# Side-chain requirements of a minibinder against an ECF sigma-70 factor

A site that mixes nonpolar side chains with charged ones poses a chemical problem: a binder must cover the former without stripping water from the latter and leaving them unpaired. Here that mostly helical surface belongs to an actinomycete RNA polymerase sigma-70 factor of the ECF subfamily, and the binder has 90 residues. All structures are predicted, and every binding outcome is computed from them rather than measured.

Target sequence: MDPDPERPRAAGVGPGVATGSGVQTDRSLWEELQSGDEAALTALFHRHADAVYNFAFRRTSSWATAEEVVQATFTTLWRRAKARRVDTLTLESARPLLLVMAGYECGTALRTMKRQSALIDRLELVGDHGTEPDHSAAAAARVDDELAMSDIRRILSRIPARQREAIELVVWSGCTVAEAAKALGVPEGTVKSRLARARTSLAGLIDLGTKEELR

Starting binder: MMSELLEVFFKDFFKNGRKNLEAFAAVTFIVVAVVFYNQISGGDEDFSEEEIEKLREELKEEIREVLEKYGDVLSEELKEVLKKELKKKE

Folding the sequences together gives this model.
């Protein structure tokens, strides 16, 4: 028996429900993805691409790089699915795992941008190609956002990388401790301690006085 | 509610954060503390009810300190959300 712990609401349940569609769960889509079903990839993209985009922007301070990270994340996922190298999804949502994958792609995208820029010069290509869904506001607002996020990244660089990662997944992206731990492949206690240490590191930066650390 | 705090936090920061990065760090600290408390407030293997209550009282004091120290540079919307967090136990 396969109990459904969330009873669907009567008429009007539509896309945009935070826990996924009222019709298919992420686990169901993930099983279809494991079978090589491209429609499942498309459904996961529509459901999670905005979260990946915002996460990548916060990590890189660049809207253009964030667009590339979204494409790279789902391209990598699809390539693994075709190669039968996608493990079973044990969380209810694919989002935490996709965010961890996006973190990896952020470094690669920055290196790829440098190589692609050199290649474009040799091939005389123009503009961005297929990596930019341009949904941004005015160009000036976009630049202001990037400058502000860069300032945030400069402050956060004073905090150890694992603590920043915990902030980015749990605090900024809304993953639970359990979700982040599973996606990162570490115990929940490790994520809890990283958050506690992040709290202490931030307190030291802002001089709120001494607070007792939690274990 | 947590979504509301995060949305207001980022909105406020992108409009004002370049003026006062110290205030941004302070609000980030509060958001980290609120998220951590919410993860354990329904009961937790590692924390007794007494420890959880102590964390809640510390969080309230930290929110008061941020509002007092940075109230002049935080938006009214962000201050109101922080005050909502303060009132949950009162």
């Amino acid at each position: 028996m396969d109990p459904d712990p969330e009873r669907p609401r009567a008429a009007g349940v539509g896309p945009g429900v935070a826990t996924g569609s009222g019709v298919q769960t992420d686990r169901s889509l993930w099983e279809e993805l494991q079978s090589g079903d491209e429609a499942a990839l498309t459904a996961l993209f529509h459901r999670h691409a905005d979260a990946v985009y915002n996460f990548a922007f916060r990590r890189t301070s660049s809207w253009a790089t964030a667009e590339e990270v979204v494409q790279a994340t789902f391209t990598t996922l699809w390539r693994r699915a075709k190669a039968r190298r996608v493990d079973t999804l044990t969380l209810e949502s694919a989002r935490p795992l996709l965010l961890v994958m996006a973190g990896y792609e952020c470094g690669t995208a920055l290196r790829t941008m440098k190589r692609q820029s050199a290649l474009i010069d040799r091939l005389e290509l123009v503009g961005d190609h297929g990596t930019e869904p341009d949904h941004s506001a005015a160009a000036a607002a976009r630049v202001d956002d990037e400058l502000a996020m860069s300032d945030i990244r400069r402050i956060l660089s004073r905090i150890p990388a694992r603590q920043r990662e915990a902030i980015e997944l749990v605090v900024w992206s809304g993953c639970t401790v359990a979700e982040a731990a599973k996606a990162l492949g570490v115990p929940e206690g490790t994520v809890k301690s990283r958050l506690a240490r992040a709290r202490t590191s931030l307190a030291g930066l802002i001089d709120l006085g001494t607070k007792e650390e939690l274990r | 509610m947590m979504s509301e705090l995060l949305e207001v936090f980022f909105k406020d920061f992108f409009k004002n954060g370049r003026k006062n990065l110290e205030a941004f760090a302070a609000v980030t600290f509060i958001v980290v503390a609120v998220v951590f408390y919410n993860q354990i407030s329904g009961g937790d293997e590692d924390f007794s009810e007494e420890e959880i209550e102590k964390l809640r009282e510390e969080l309230k004091e930290e929110i008061r300190e941020v509002l007092e120290k940075y109230g002049d540079v935080l938006s009214e919307e962000l201050k109101e959300v922080l005050k909502k967090e303060l009132k949950k136990k009162e």

Phe57, Arg58 and residues numbered above 140 belong to the target; all others named belong to the binder. Each candidate is built on and compared with the reference, the best design so far, and its substitutions are carried forward only where stated.

## The helical face and its edges

A25T+A26I+D44Y+F47W alters helix 2 and the following loop. Ala26 rests on target Ile206, which Ala25 only grazes; Asp44 pairs with Lys192, and Phe47 has no steady partner. If these substitutions are made, predicted binding is poorer. The model cannot place this candidate reliably, so contacts offer no explanation.

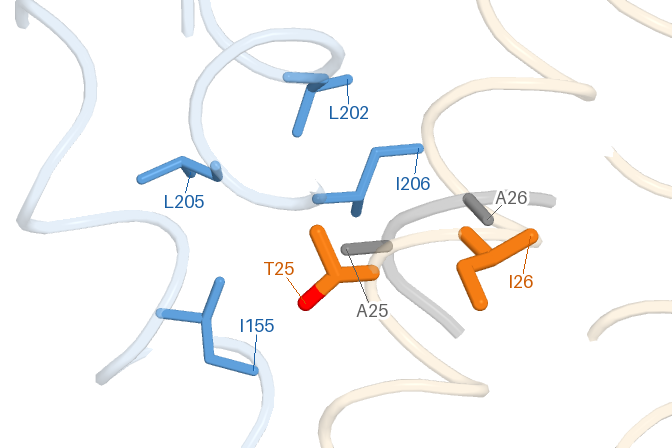
A25T+A26I near target Ile155, Leu202 and Ile206, with old side chains gray, new ones orange and target residues blue. In every panel, a dashed line is a polar contact in that particular model; the text counts only contacts that most of the models share.

In F9W+R18W+A26M+L55F, the replaced Arg18 lies against Leu147 and Ala148 and forms a salt bridge with Asp151. Ala26 meets Ile206, while Phe9 and Leu55 skim Trp172 and Arg199, respectively. This candidate is expected to bind less avidly than the reference. Its placement is uncertain, although added bulk and the removed charge are plausible costs.

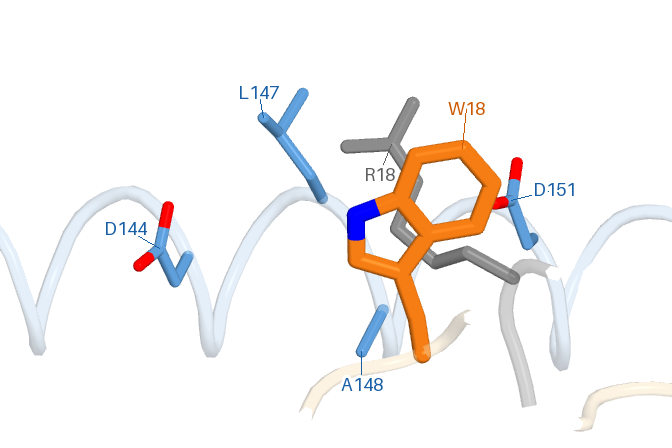
R18W beside target Leu147, Ala148 and Asp151.

F10L+T28L changes Phe10 in helix 1, which contacts target Arg58 and Trp172, and Thr28 in helix 2, which scarcely reaches Trp172 and Leu202. By the model's reckoning, this variant is a far stronger binder, and it becomes the reference. Both new leucines meet Trp172, as does Leu6. Replacing a polar threonine may improve the nonpolar cover around the indole, but neither substitution is tested alone.

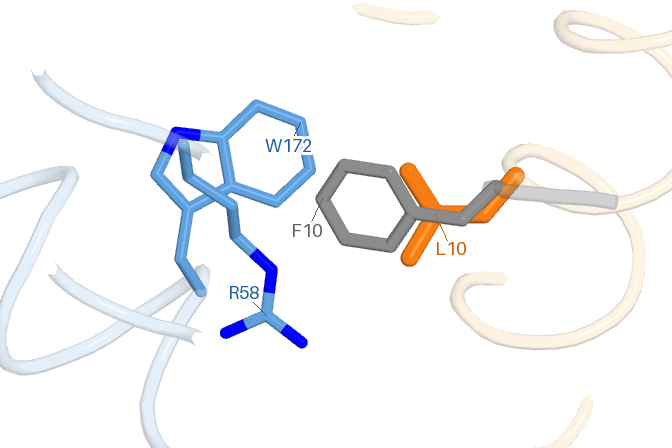
F10L with target Arg58 and Trp172.

F13I+L28W replaces Phe13, which covers Ala148 and Ile152, and Leu28, next to Trp172. This form is predicted to grip the target far less tightly. Trp28 reaches Leu156, Ile167, Val171, Trp172 and Leu202, but Ile13 keeps only Ile152 and Leu10 loses Trp172. The large indole may gain its contacts at the expense of neighboring packing.

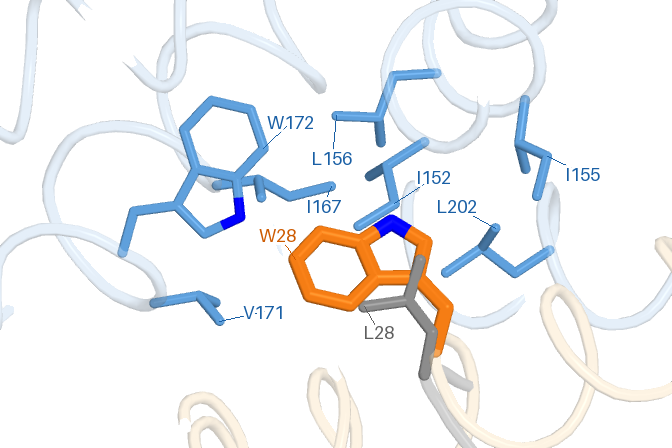
L28W among target Leu156, Ile167, Val171, Trp172 and Leu202.

## Helix 2 and the surface around Arg199

F36Y+Q39W acts late in helix 2, where Phe36 lies on Leu195 and Ala196, and Gln39 touches Val170 and Val177, hydrogen bonding to the latter's backbone. Computed against the reference, the outcome is strongly negative for binding. The binder shifts, with Tyr36 on Lys192 and Ala196 and Trp39 on Val177 and Lys192. Extra bulk and the lost hydrogen bond may both contribute.

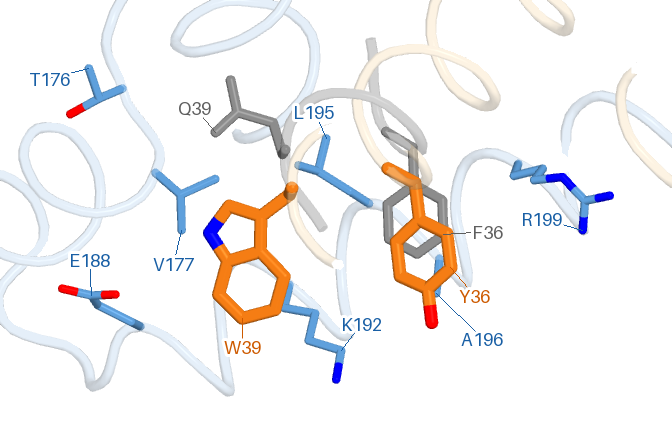
F36Y+Q39W near target Val177, Lys192, Leu195 and Ala196.

L21P+V32A+E65K+G71P replaces Leu21, beside Asp151, and Val32, nestled among Ile167, Val171, Arg199 and Leu202. Glu65 and Gly71 in helix 3 lack steady target contacts. With these substitutions, the binder likely ranks below the reference in predicted binding. Pro21 keeps Asp151 and Lys65 reaches Leu208, but Ala32 retains only Val171. An underfilled pocket and prolines within helices are possible causes.

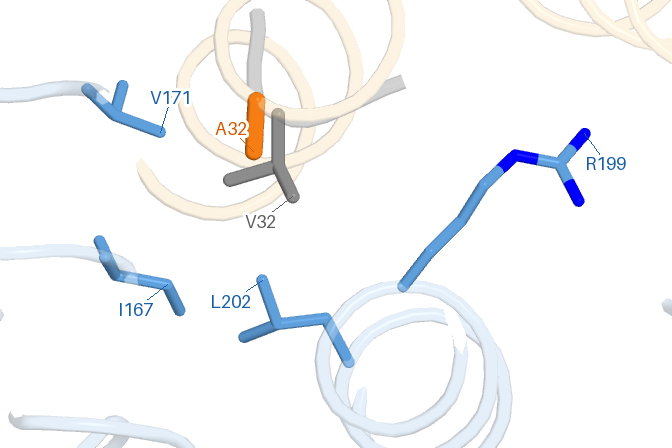
V32A amid target Ile167, Val171, Arg199 and Leu202.

L10F+A33T+F36Q+D44N changes Leu10 on Trp172, Ala33 on Arg199, Phe36 on Leu195 and Ala196, and Asp44, now only brushing Lys192. If these changes are made, binding is expected to be much poorer. Phe10 regains target Arg58 and Thr33 hydrogen bonds to Arg199, but Gln36 and Asn44 hardly reach the target. Lost aromatic packing at position 36 may outweigh the gains.

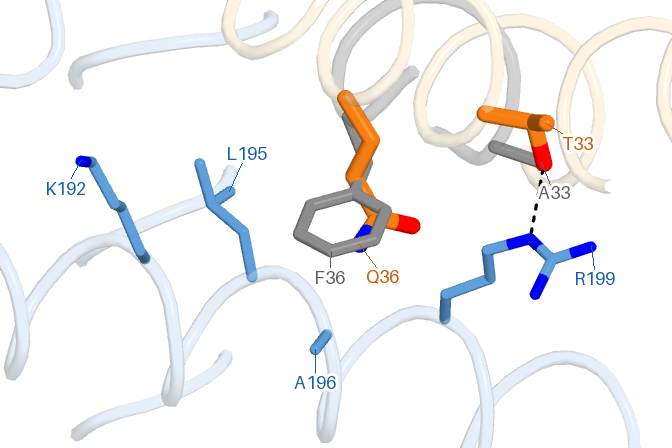
A33T+F36Q facing target Leu195, Ala196 and Arg199.

## The aromatic contacts and helix 1

F13W+E61G enlarges the ring over Ala148 and Ile152 and removes a helix 3 side chain with no steady target partner. According to the prediction, this candidate should bind about as avidly as the reference. Trp13 keeps both contacts, adds Asp151 and hydrogen bonds to the Ala148 backbone. Position 13 seems to tolerate a larger ring, though glycine in helix 3 could mask a benefit.

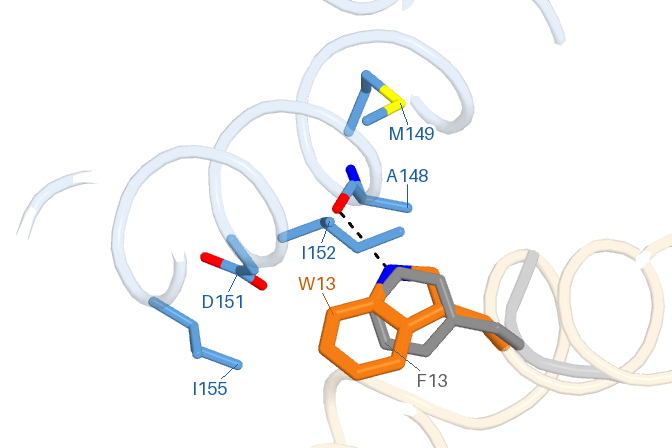
F13W beside target Ala148, Asp151 and Ile152.

M1D+F29Y alters Met1, which grazes Gly174, and Phe29 in helix 2, which spans Arg199, Leu202, Ala203 and Ile206. The model rates this variant about as good a binder as the reference. Asp1 has no steady contact, while Tyr29 preserves the ring's packing, adds Leu208 and hydrogen bonds to Arg199. That bond may merely repay the cost of taking the hydroxyl out of water.

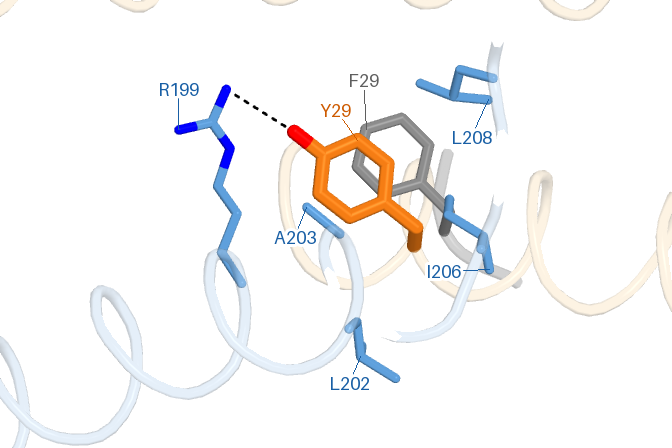
F29Y against target Arg199, Leu202, Ile206 and Leu208.

L10F+E61N changes Leu10, on Trp172, and Glu61, which has no steady target contact. This form is predicted to grip more tightly and becomes the reference. Phe10 spans target Arg58 and Trp172, and Leu28 gains Ile152, although Gln39 loses Val170 and its backbone hydrogen bond. Asn61 finds no partner. A ring plausibly suits the flat guanidinium and indole groups, suggesting that F10L+T28L owed its advantage more to Leu28.

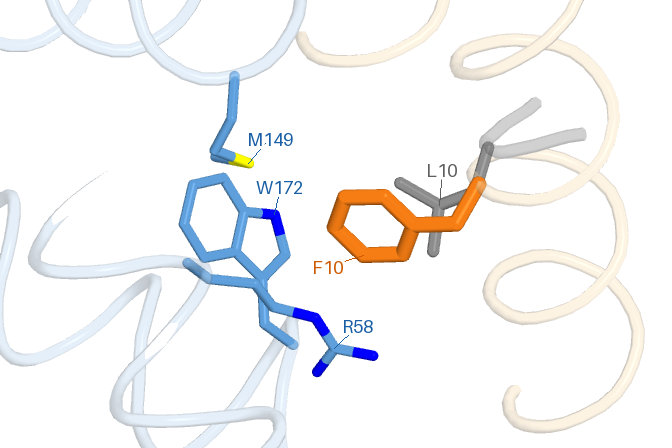
L10F near target Arg58, Met149 and Trp172.

F10L+R18N exchanges that ring on Arg58 and Trp172, along with Arg18, which contacts Leu147 and Ala148 and pairs with Asp151. The computed outcome relative to the reference is strongly negative for binding. Leu10 only skims Arg58, and Asn18 offers just a hydrogen bond to Asp151. Both changes probably loosen helix 1, as asparagine lacks the reach and charge of arginine.

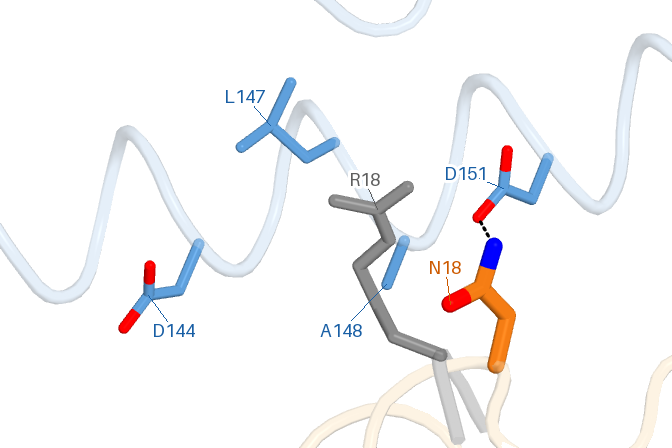
R18N beside target Leu147, Ala148 and Asp151.

L6I+F14L+L21Y+E22R replaces Leu6 on Trp172, Leu21 on Asp151 and Ile155, the unengaged Glu22, and Phe14, which spans target Phe57, Asp145, Ala148 and Met149. With this set, the candidate is predicted to rank far below the reference as a binder. Tyr21 keeps the same partners and Arg22 finds none, but Leu14 retains only Asp145 and Ile6 makes only glancing contacts. Thinner packing along helix 1 is the likely cost.

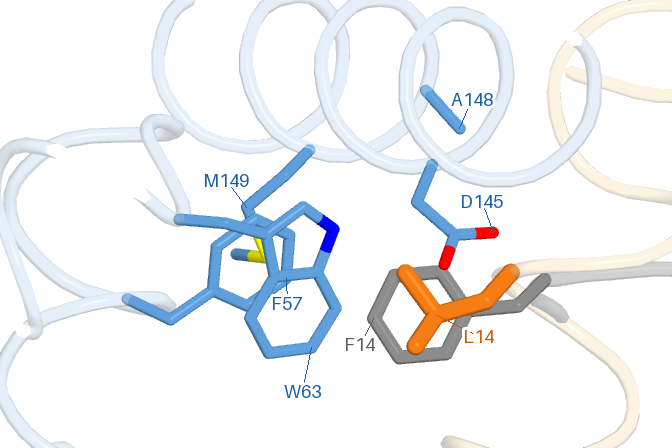
F14L among target Phe57, Asp145, Ala148 and Met149.

R18W+F36Y changes Arg18, with its Asp151 salt bridge and contacts to Leu147 and Ala148, and Phe36, on Leu195 and Ala196. If both are made, modelled binding is much poorer. Trp18 touches Ala148 and Asp151 without pairing charges, and Tyr36 keeps its partners. Elsewhere, Phe10 loses target Arg58 and Val32 loses Val171. The missing charge, a hydroxyl on a nonpolar patch, or both may be responsible.

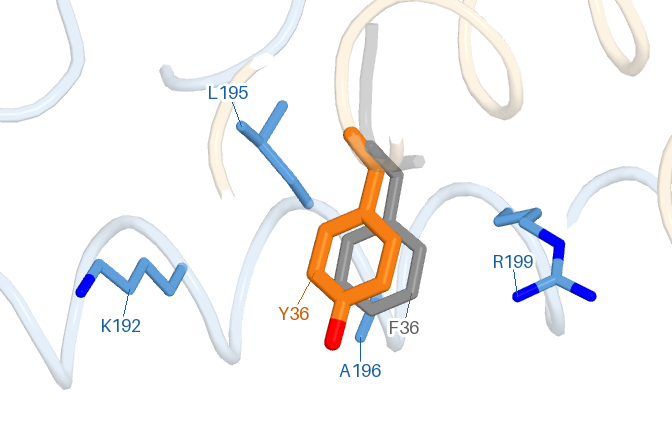
F36Y near target Lys192, Leu195 and Ala196.

F13V+F14V replaces adjacent rings that together cover target Phe57, Asp145, Ala148, Met149 and Ile152. This candidate is expected to bind far less avidly than the reference. Val13 still meets Ala148 and Ile152, but Val14 reaches only Ala148, and Phe10 leaves Arg58 and Trp172. Short, β-branched side chains probably seat helix 1 poorly.

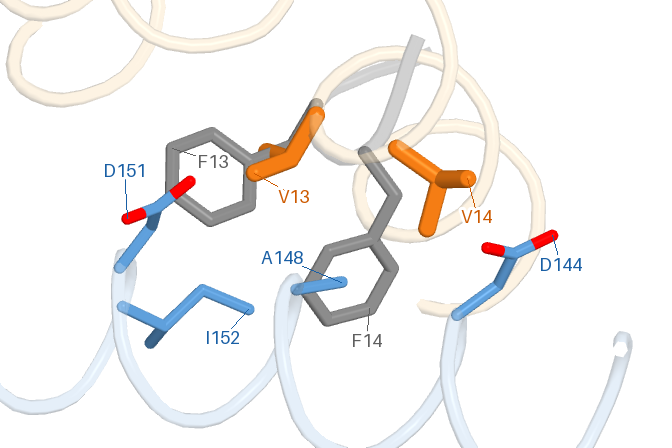
F13V+F14V near target Ala148, Asp151 and Ile152, with the old binder laid onto the new pose.

## The rim at Val171 and Trp172

L6T+A26K+A33G+E62D alters Leu6 on Trp172, Ala26 at the fringe of Ile206 and Leu208, Ala33 on Arg199, and Glu62, which pairs with Arg199 and touches Leu208. By the model's reckoning, this variant is a stronger binder, and it becomes the reference. Thr6 keeps Trp172 and hydrogen bonds to the Val171 backbone, Lys26 lies on Ile206, Gly33 barely reaches Arg199, and Asp62 preserves the salt bridge. Phe10, Val35 and Phe36 gain Met149, Val170 and Lys192, respectively. The new bond and closer seating may both help, but no substitution is isolated.

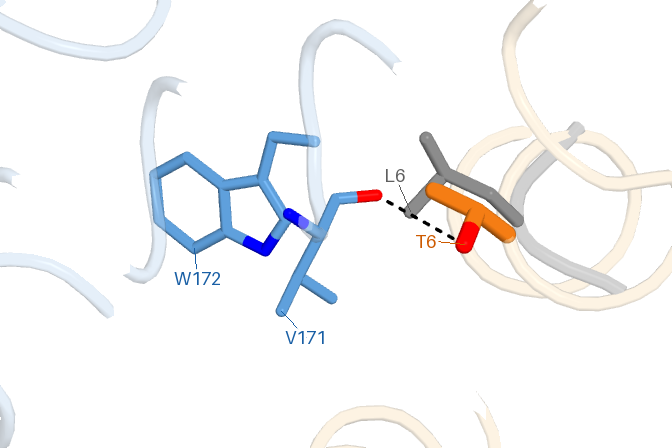
L6T beside target Val171 and Trp172.

T6Y+V32I enlarges Thr6, which touches Trp172 and bonds to the Val171 backbone, and Val32, set among Ile167, Val171, Arg199 and Leu202. This form is predicted to grip far less tightly. Tyr6 bonds to the Trp172 backbone instead, Ile32 loses Leu202, and Asp62 no longer pairs with Arg199. Added bulk at either position may displace the binder.

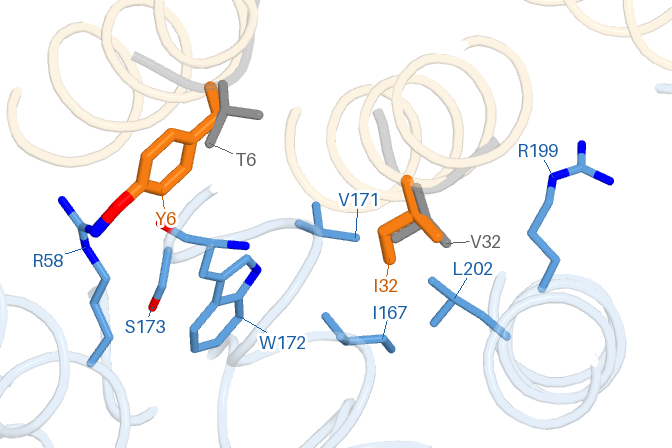
T6Y+V32I with target Ile167, Val171, Trp172, Arg199 and Leu202.

## The interface as a whole

The best design differs from the start by L6T+A26K+T28L+A33G+E61N+E62D. It ranks far above the start in predicted binding, and its interface is modelled with confidence.

Final binder: MMSELTEVFFKDFFKNGRKNLEAFAKVLFIVVGVVFYNQISGGDEDFSEEEIEKLREELKNDIREVLEKYGDVLSEELKEVLKKELKKKE

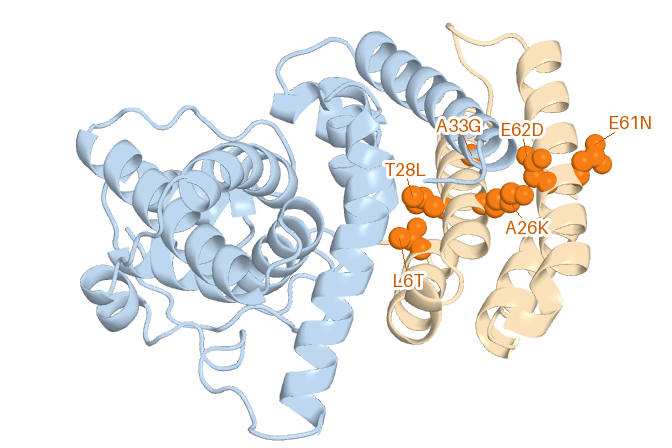
The final complex, with the target pale blue, the binder pale orange and side chains that differ from the start as orange spheres.

The predictions favor aromatic side chains at binder positions 10, 13 and 14, covering target Phe57, Arg58, Ala148, Met149, Ile152 and Trp172. In helix 2 they favor leucine at 28, valine at 32, phenylalanine or tyrosine at 29, and phenylalanine at 36. Around this core, the preferred design matches polar groups: Thr6 and Gln39 bond to target backbone, Asp44 and Asp46 pair with Lys192, and Glu58 and Asp62 pair with Arg199. Arginine remains preferred at 18, although the final model shows its packing without the salt bridge.

Because substitutions come in groups, these preferences are inferences. The predictions argue against shrinking the helix 1 rings, overfilling positions 6 and 28, resizing Val32, adding polarity at 36, placing a bulky ring at 39, or introducing proline into the helices.